Client: The target is the cellobiose-specific IIA component of a Bacillota PTS system: MLDLEQLNEISMQIILNAGDARAIIEEVIVCIEEGNFEEAEEKMSEAKKKISFAHSSQTKAIQGEAMGDKLPYSVLFAHAQDTLMVVMSELNTTRRLMKLFKKYDKR

The starting minibinder is: MRTVKEVTEEVVSKVLDPNDEDDAEFLEIIEPYLDALEENENDEVKQASILKKIEFLYHMSFIIRVLRLFEKYFN

Here is the predicted structure of the unmutated complex.
Amino acid sequence: MLDLEQLNEISMQIILNAGDARAIIEEVIVCIEEGNFEEAEEKMSEAKKKISFAHSSQTKAIQGEAMGDKLPYSVLFAHAQDTLMVVMSELNTTRRLMKLFKKYDKR
Amino acid sequence: MRTVKEVTEEVVSKVLDPNDEDDAEFLEIIEPYLDALEENENDEVKQASILKKIEFLYHMSFIIRVLRLFEKYFN
């Protein structure tokens, strides 16, 4: 059973891991620009691991609610969920860009 | 225990580059928001509002980097 303090702590962990993923996504974009597609793929995997960890933390909180336990209302948790969704979209966008640039790479 | 301001400062430092011209502009906008997070530590609604504004800037930074990638590709 999560109380508000525990839910807010999970929320901040989600925010931190999403931030880590964003920093790595920036590195992927640099790799794409430089034509280093093998390194870009490795960093994509690293970013996905950060997102997966954040998603796992979110799932843990939500599973408690699905089993009949009410989560306290937390605006911070709602923000963390929104943040995670945005970063997942940024990751998916970057993955598509990597494939596009790799396909049309002149080498 | 880490506060929302402290967590936000860590994320800002990882995501926004002060040597990047556009990110530097975003960092100037964020500075008073970090103060506001501390001033409103017990007001979840105000903190969420502030975080949403900062989140928008993180997303804009990502979009600008994507646009620069296309600019370089066509030059």

Where do they meet?

Consultant: Every structure and outcome here comes from prediction, with no binding measured. Binder helices 1 and 3 lie along target helices. The target offers hydrophobic patches around M12 and L16, V75 and L76, and I29, L97 and F101, interspersed with charged residues such as R22, E26 and E90.

Client: Binder R65, on helix 3, touches target I29 and forms a salt bridge with E26. Would R65K mature affinity?

Consultant: No, predicted affinity stays flat. Lysine keeps both interactions, so either positive side chain seems to serve. The starting design remains the current lead.

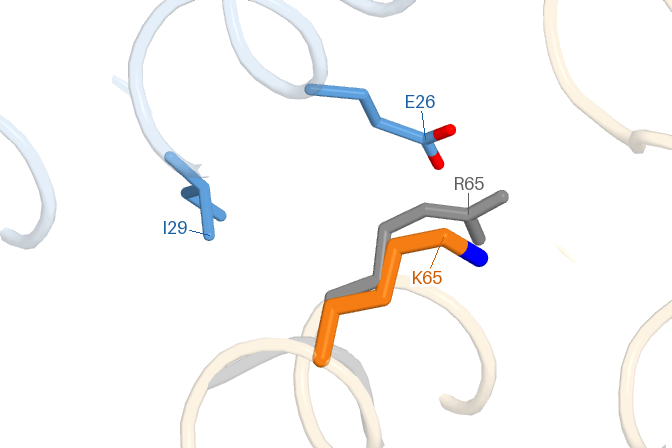
Binder R65K beside target E26 and I29, with the old side chain gray, the new one orange and target residues blue. These views use one predicted model apiece and draw its polar contacts as dashes; only those that persist from model to model count as bonds in the text.

Client: The next trial pairs R65K with A48V, where the helix 3 alanine touches target V75. Does that weaken or strengthen binding?

Consultant: It strengthens predicted binding, and both edits enter the current lead. Valine reaches target V75, L76 and H79, while binder K52 gains a salt bridge to target D82. Since R65K alone changes little, the fuller packing of valine probably explains the gain.

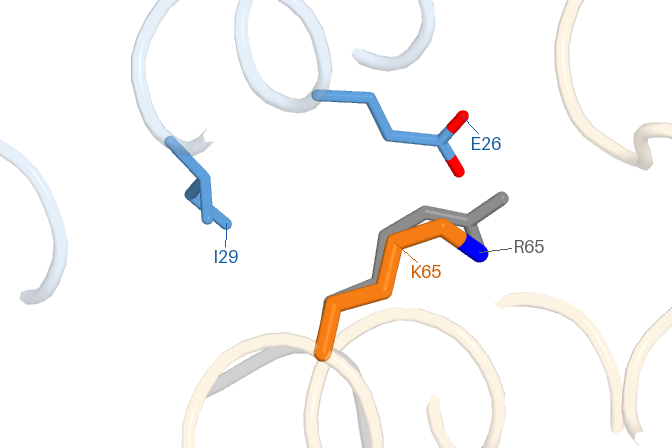
Binder R65K with target E26 and I29.

Client: Binder F70, on helix 3, rests against target L97 and F101. What would you expect F70I to do to binding?

Consultant: Probably nothing, by the prediction. Isoleucine keeps target L97 but loses F101, suggesting that a smaller hydrophobic group suffices. The edit is not kept.

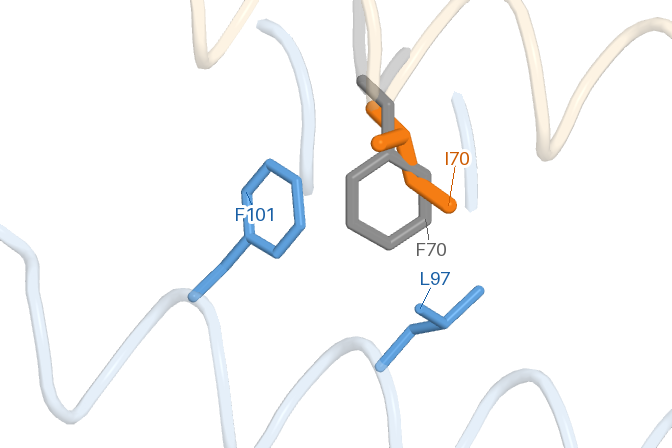
Binder F70I with target L97 and F101.

Client: Midway along helix 3, binder Y58 touches target R22, and binder F62 meets target I25, I29, E90 and T93. Do Y58Q and F62K together strengthen, weaken or preserve binding?

Consultant: They weaken it greatly, by this estimate, and are dropped. The binder cannot be placed reliably, so its new contacts are unknown. Burying lysine against two isoleucines is a plausible cause, but neither edit is isolated.

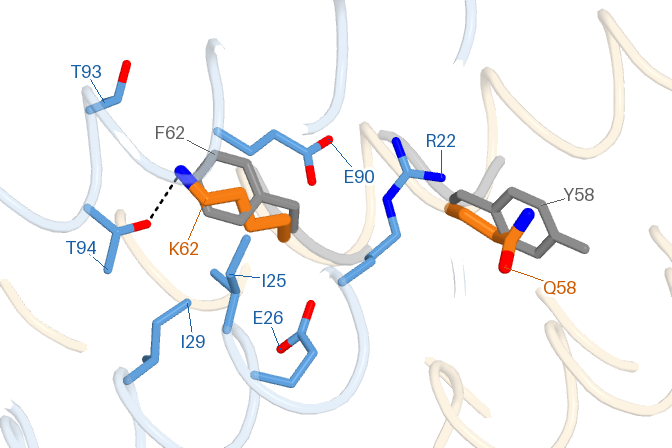
Binder F62K and Y58Q with target R22, I25, I29, E90 and T93.

Client: Is Y58W, enlarging that ring against target R22, bad news for binding?

Consultant: Yes, predicted binding falls, so tyrosine stays. Tryptophan still touches target R22, but binder E55 now lies near target E90. The bulkier ring may shift the helix and bring those negative charges together.

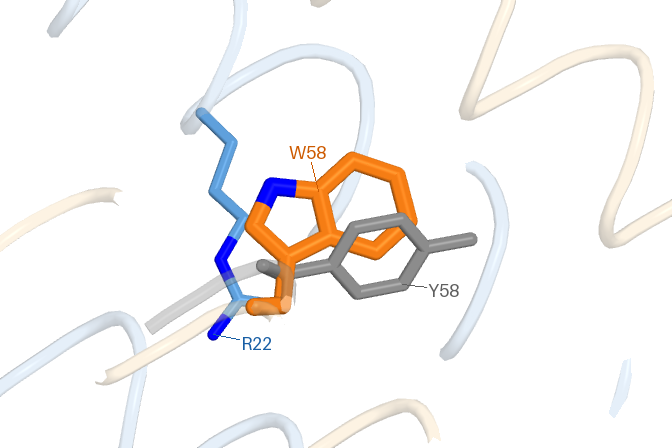
Binder Y58W with target R22.

Client: Binder V15, on helix 1, also touches target R22. Would V15K count as affinity-maturing?

Consultant: No, it erodes predicted affinity and is dropped. Lysine leaves target R22 for a salt bridge with E26. Meanwhile binder K52 loses its bridge to target D82, and binder E55 approaches target E90. Those costs may outweigh the new pairing.

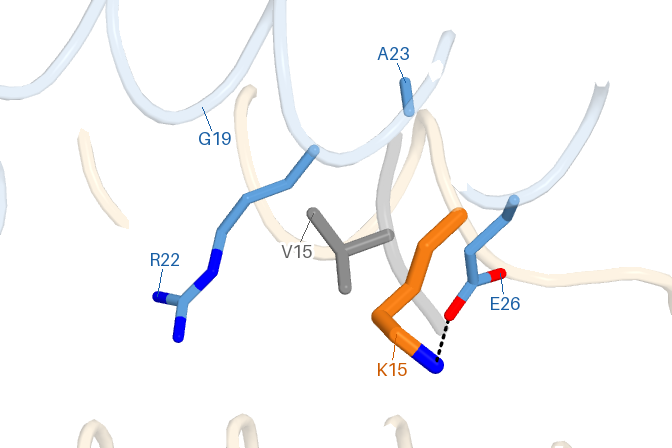
Binder V15K with target G19, R22, A23 and E26.

Client: Binder V48 contacts target V75, L76 and H79, and binder Y58 contacts target R22. Does V48A with Y58M weaken or strengthen binding?

Consultant: Neither; predicted binding is steady, and the current lead stands. Alanine only grazes target V75, while methionine keeps R22. Binder E55 gains a hydrogen bond to target T83, but the bridge to target D82 goes. Methionine might offset the lost valine, though the contacts do not settle that.

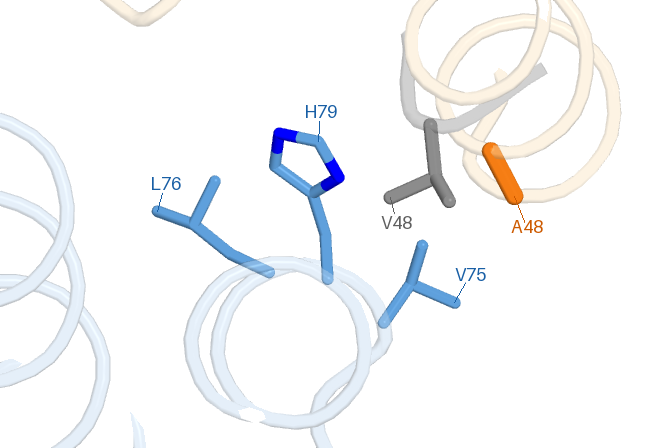
Binder V48A with target V75, L76 and H79.

Client: Binder L69, on helix 3, sits against target I32, E33 and F101. What would you expect from L69R together with Y58D, at the position facing target R22?

Consultant: Much weaker predicted binding, so neither is kept. No dependable arrangement of the complex emerges. Each new charge has a potential partner nearby, yet losing two packing side chains probably costs more. Their separate shares are unknown.

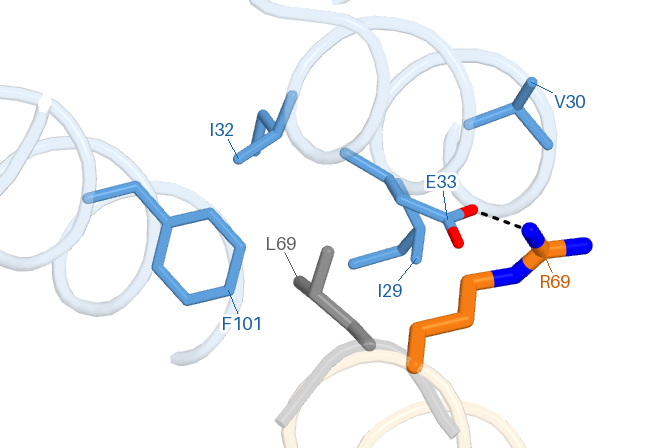
Binder L69R with target I29, I32, E33 and F101.

Client: Binder E10, on helix 1, leans on target L16. What is your best estimate for E10Q?

Consultant: It preserves binding, by this estimate, and is not adopted. Glutamine touches the same leucine, suggesting that this contact does not depend on charge.

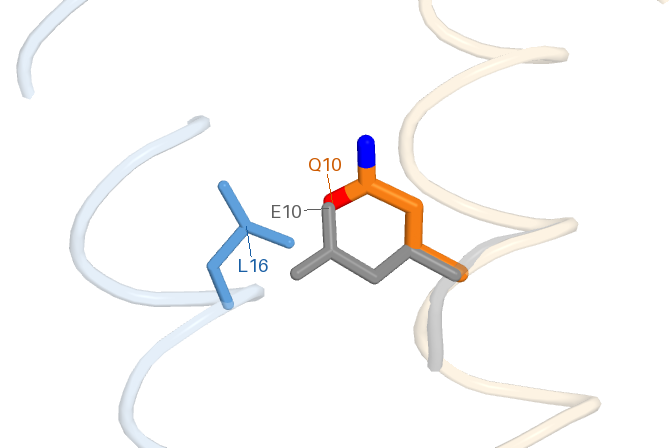
Binder E10Q with target L16.

Client: Binder V7, on helix 1, touches target M12 and L16. Binder H59, on helix 3, touches target V86 and hydrogen-bonds to E90. Is V7W with H59Y bad news?

Consultant: Yes, predicted binding drops sharply, and both are discarded. Tryptophan keeps the valine's contacts and adds target Q13, while tyrosine loses V86 and the hydrogen bond, scarcely reaching E90. Either larger ring could be a poor fit.

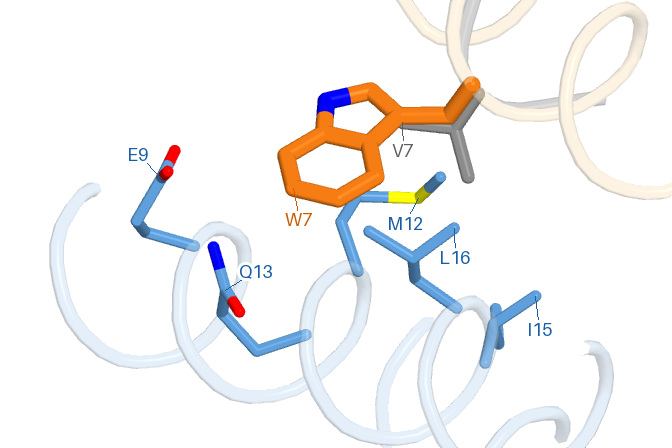
Binder V7W with target M12, Q13 and L16.

Client: In the current lead, binder M1, in the opening loop, lies against target E5, E9 and M12. Would M1S mature affinity?

Consultant: Yes, it matures predicted affinity and joins the current lead. Serine makes no persistent target contact, so the contacts do not explain the gain. A small polar residue may simply suit an exposed chain end.

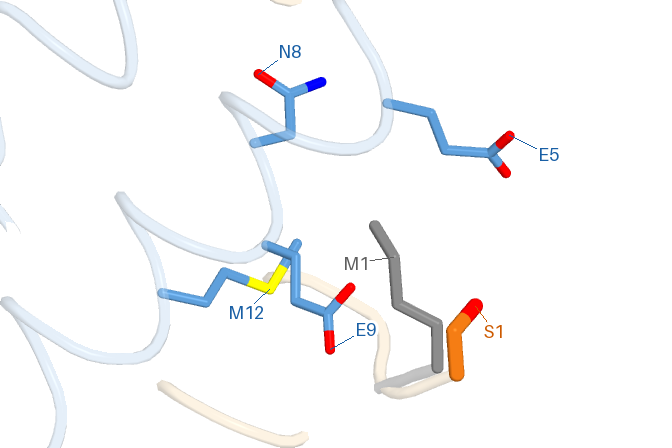
Binder M1S with target E5, N8, E9 and M12.

Client: Binder L51, on helix 3, rests on target H79. Does L51E weaken or strengthen binding?

Consultant: It greatly weakens predicted binding, so leucine stays. Glutamate still touches target H79, but a carboxylate is costly to pull out of water, and here it probably gets too little in return.

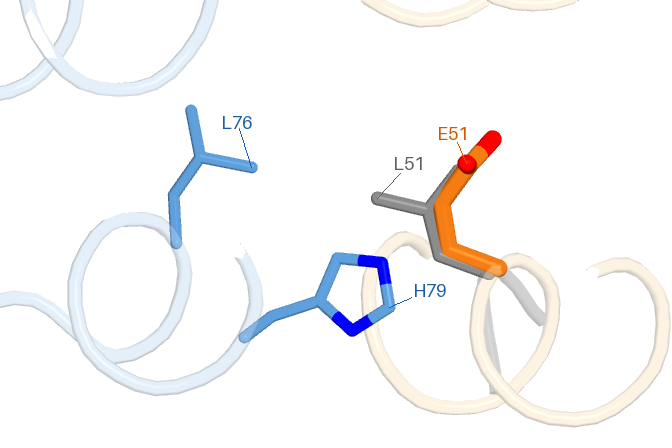
Binder L51E with target L76 and H79.

Client: Binder R2, in the loop, brushes target M12 and L16. Binder E44, on helix 3, contacts target S74, V75 and L76, hydrogen-bonding to S74 and the L76 backbone. What would you expect from R2M with E44I?

Consultant: Stronger predicted binding, and both join the current lead. Methionine remains marginal, isoleucine lies against target V75 and L76 without the hydrogen bonds, and binder V7 gains target I15. Isoleucine plausibly suits this greasy patch better, but neither edit is tested alone.

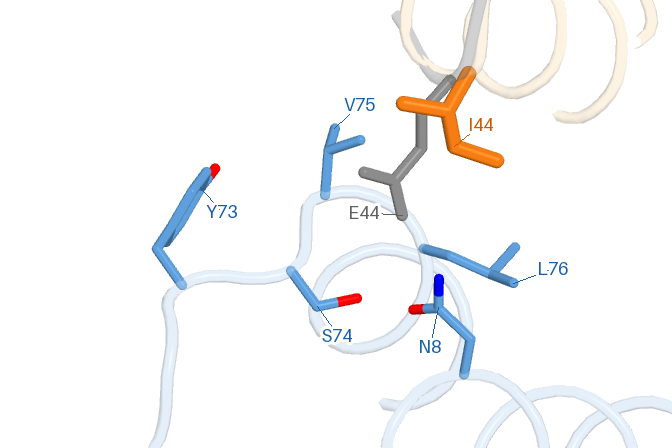
Binder E44I with target S74, V75 and L76.

Client: Binder V48 still meets target V75, L76 and H79. Does V48Q strengthen, weaken or preserve binding?

Consultant: It weakens it greatly, by this estimate, so valine stays. Glutamine hydrogen-bonds to target Y73 and keeps V75, but loses L76 and H79. Binder V11 also parts from target L16 and G19. A longer polar side chain seems to fit poorly where small hydrophobic ones are accepted.

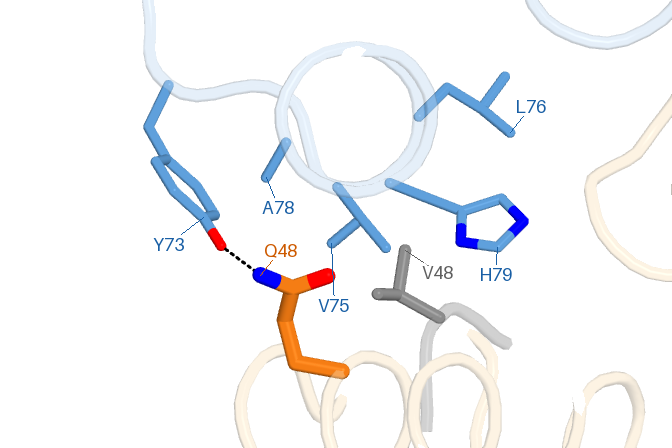
Binder V48Q with target Y73, V75, L76 and H79.

Client: Binder L69 touches target I32, E33 and F101, and the binder's own Y73, late in helix 3, also touches target F101. Is L69F with Y73W bad news?

Consultant: Yes, predicted binding weakens, and neither is kept. Tryptophan retains target F101, but phenylalanine holds only I32 and E33. Binder F62 loses target I25, and binder E55 nears target E90. The combined bulk may displace the helix, despite a new hydrogen bond from binder Y58 to target E26.

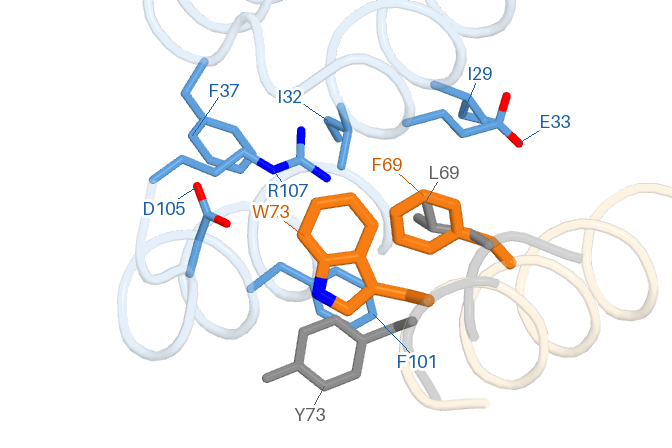
Binder L69F and Y73W with target I32, E33 and F101.

Client: Binder V45, on helix 3, only skims target V75. Would V45R be affinity-maturing?

Consultant: No, predicted affinity stays flat, and the current lead stands. Arginine just brushes target Y73 and V75, so the position is probably too peripheral to matter much.

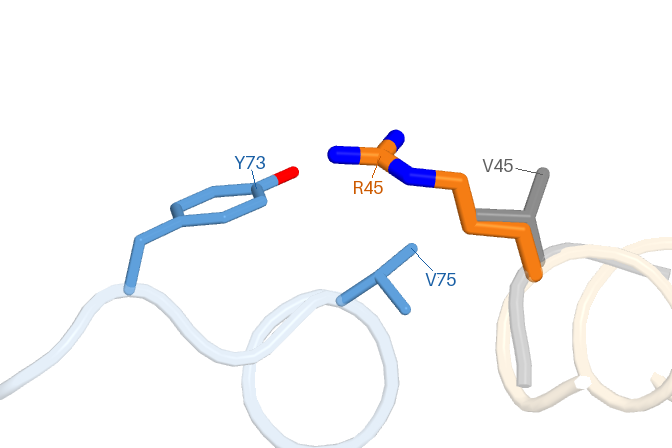
Binder V45R with target Y73 and V75.

Client: Which design comes out best overall?

Consultant: The one carrying M1S, R2M, E44I, A48V and R65K, predicted to bind far better than the start, with a confidently modelled interface: SMTVKEVTEEVVSKVLDPNDEDDAEFLEIIEPYLDALEENENDIVKQVSILKKIEFLYHMSFIIKVLRLFEKYFN

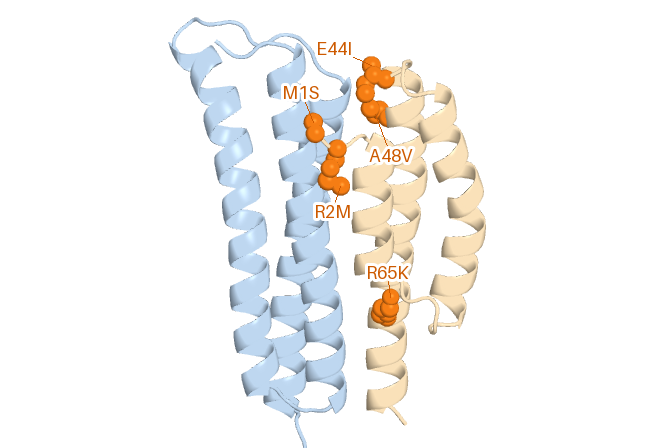
The final complex, with the target pale blue, the binder pale orange and side chains that differ from the start as orange spheres.

Client: What does this target want from a binder?

Consultant: The predictions favor aliphatic side chains at binder 44, 48 and 51, covering target V75, L76 and H79. Further along helix 3, binder F62, V66, L69, F70 and Y73 cover the hydrophobic stretch around target I29, L97 and F101. On helix 1, binder valines 4, 7 and 11 cover the patch around target M12 and L16. Serine is favored over methionine at binder position 1.

Around that packing, the favored design pairs binder lysines 14, 52, 65 and 72 with target D20, D82, E26 and E33, respectively. Binder E55 and Y58 engage target R22, and binder H59 hydrogen-bonds to target E90. Binder positions 10, 45, 65 and 70 tolerate the alternatives tried.

The predictions disfavor lysine at binder 15, glutamine at 48, glutamate at 51 and tryptophan at 58. On the less certain evidence of paired edits, they also disfavor positive charge at 62 or 69 and larger rings at 7, 59, 69 and 73. Overall, they favor preserving snug hydrophobic packing over adding a hydrogen bond or salt bridge that disturbs it.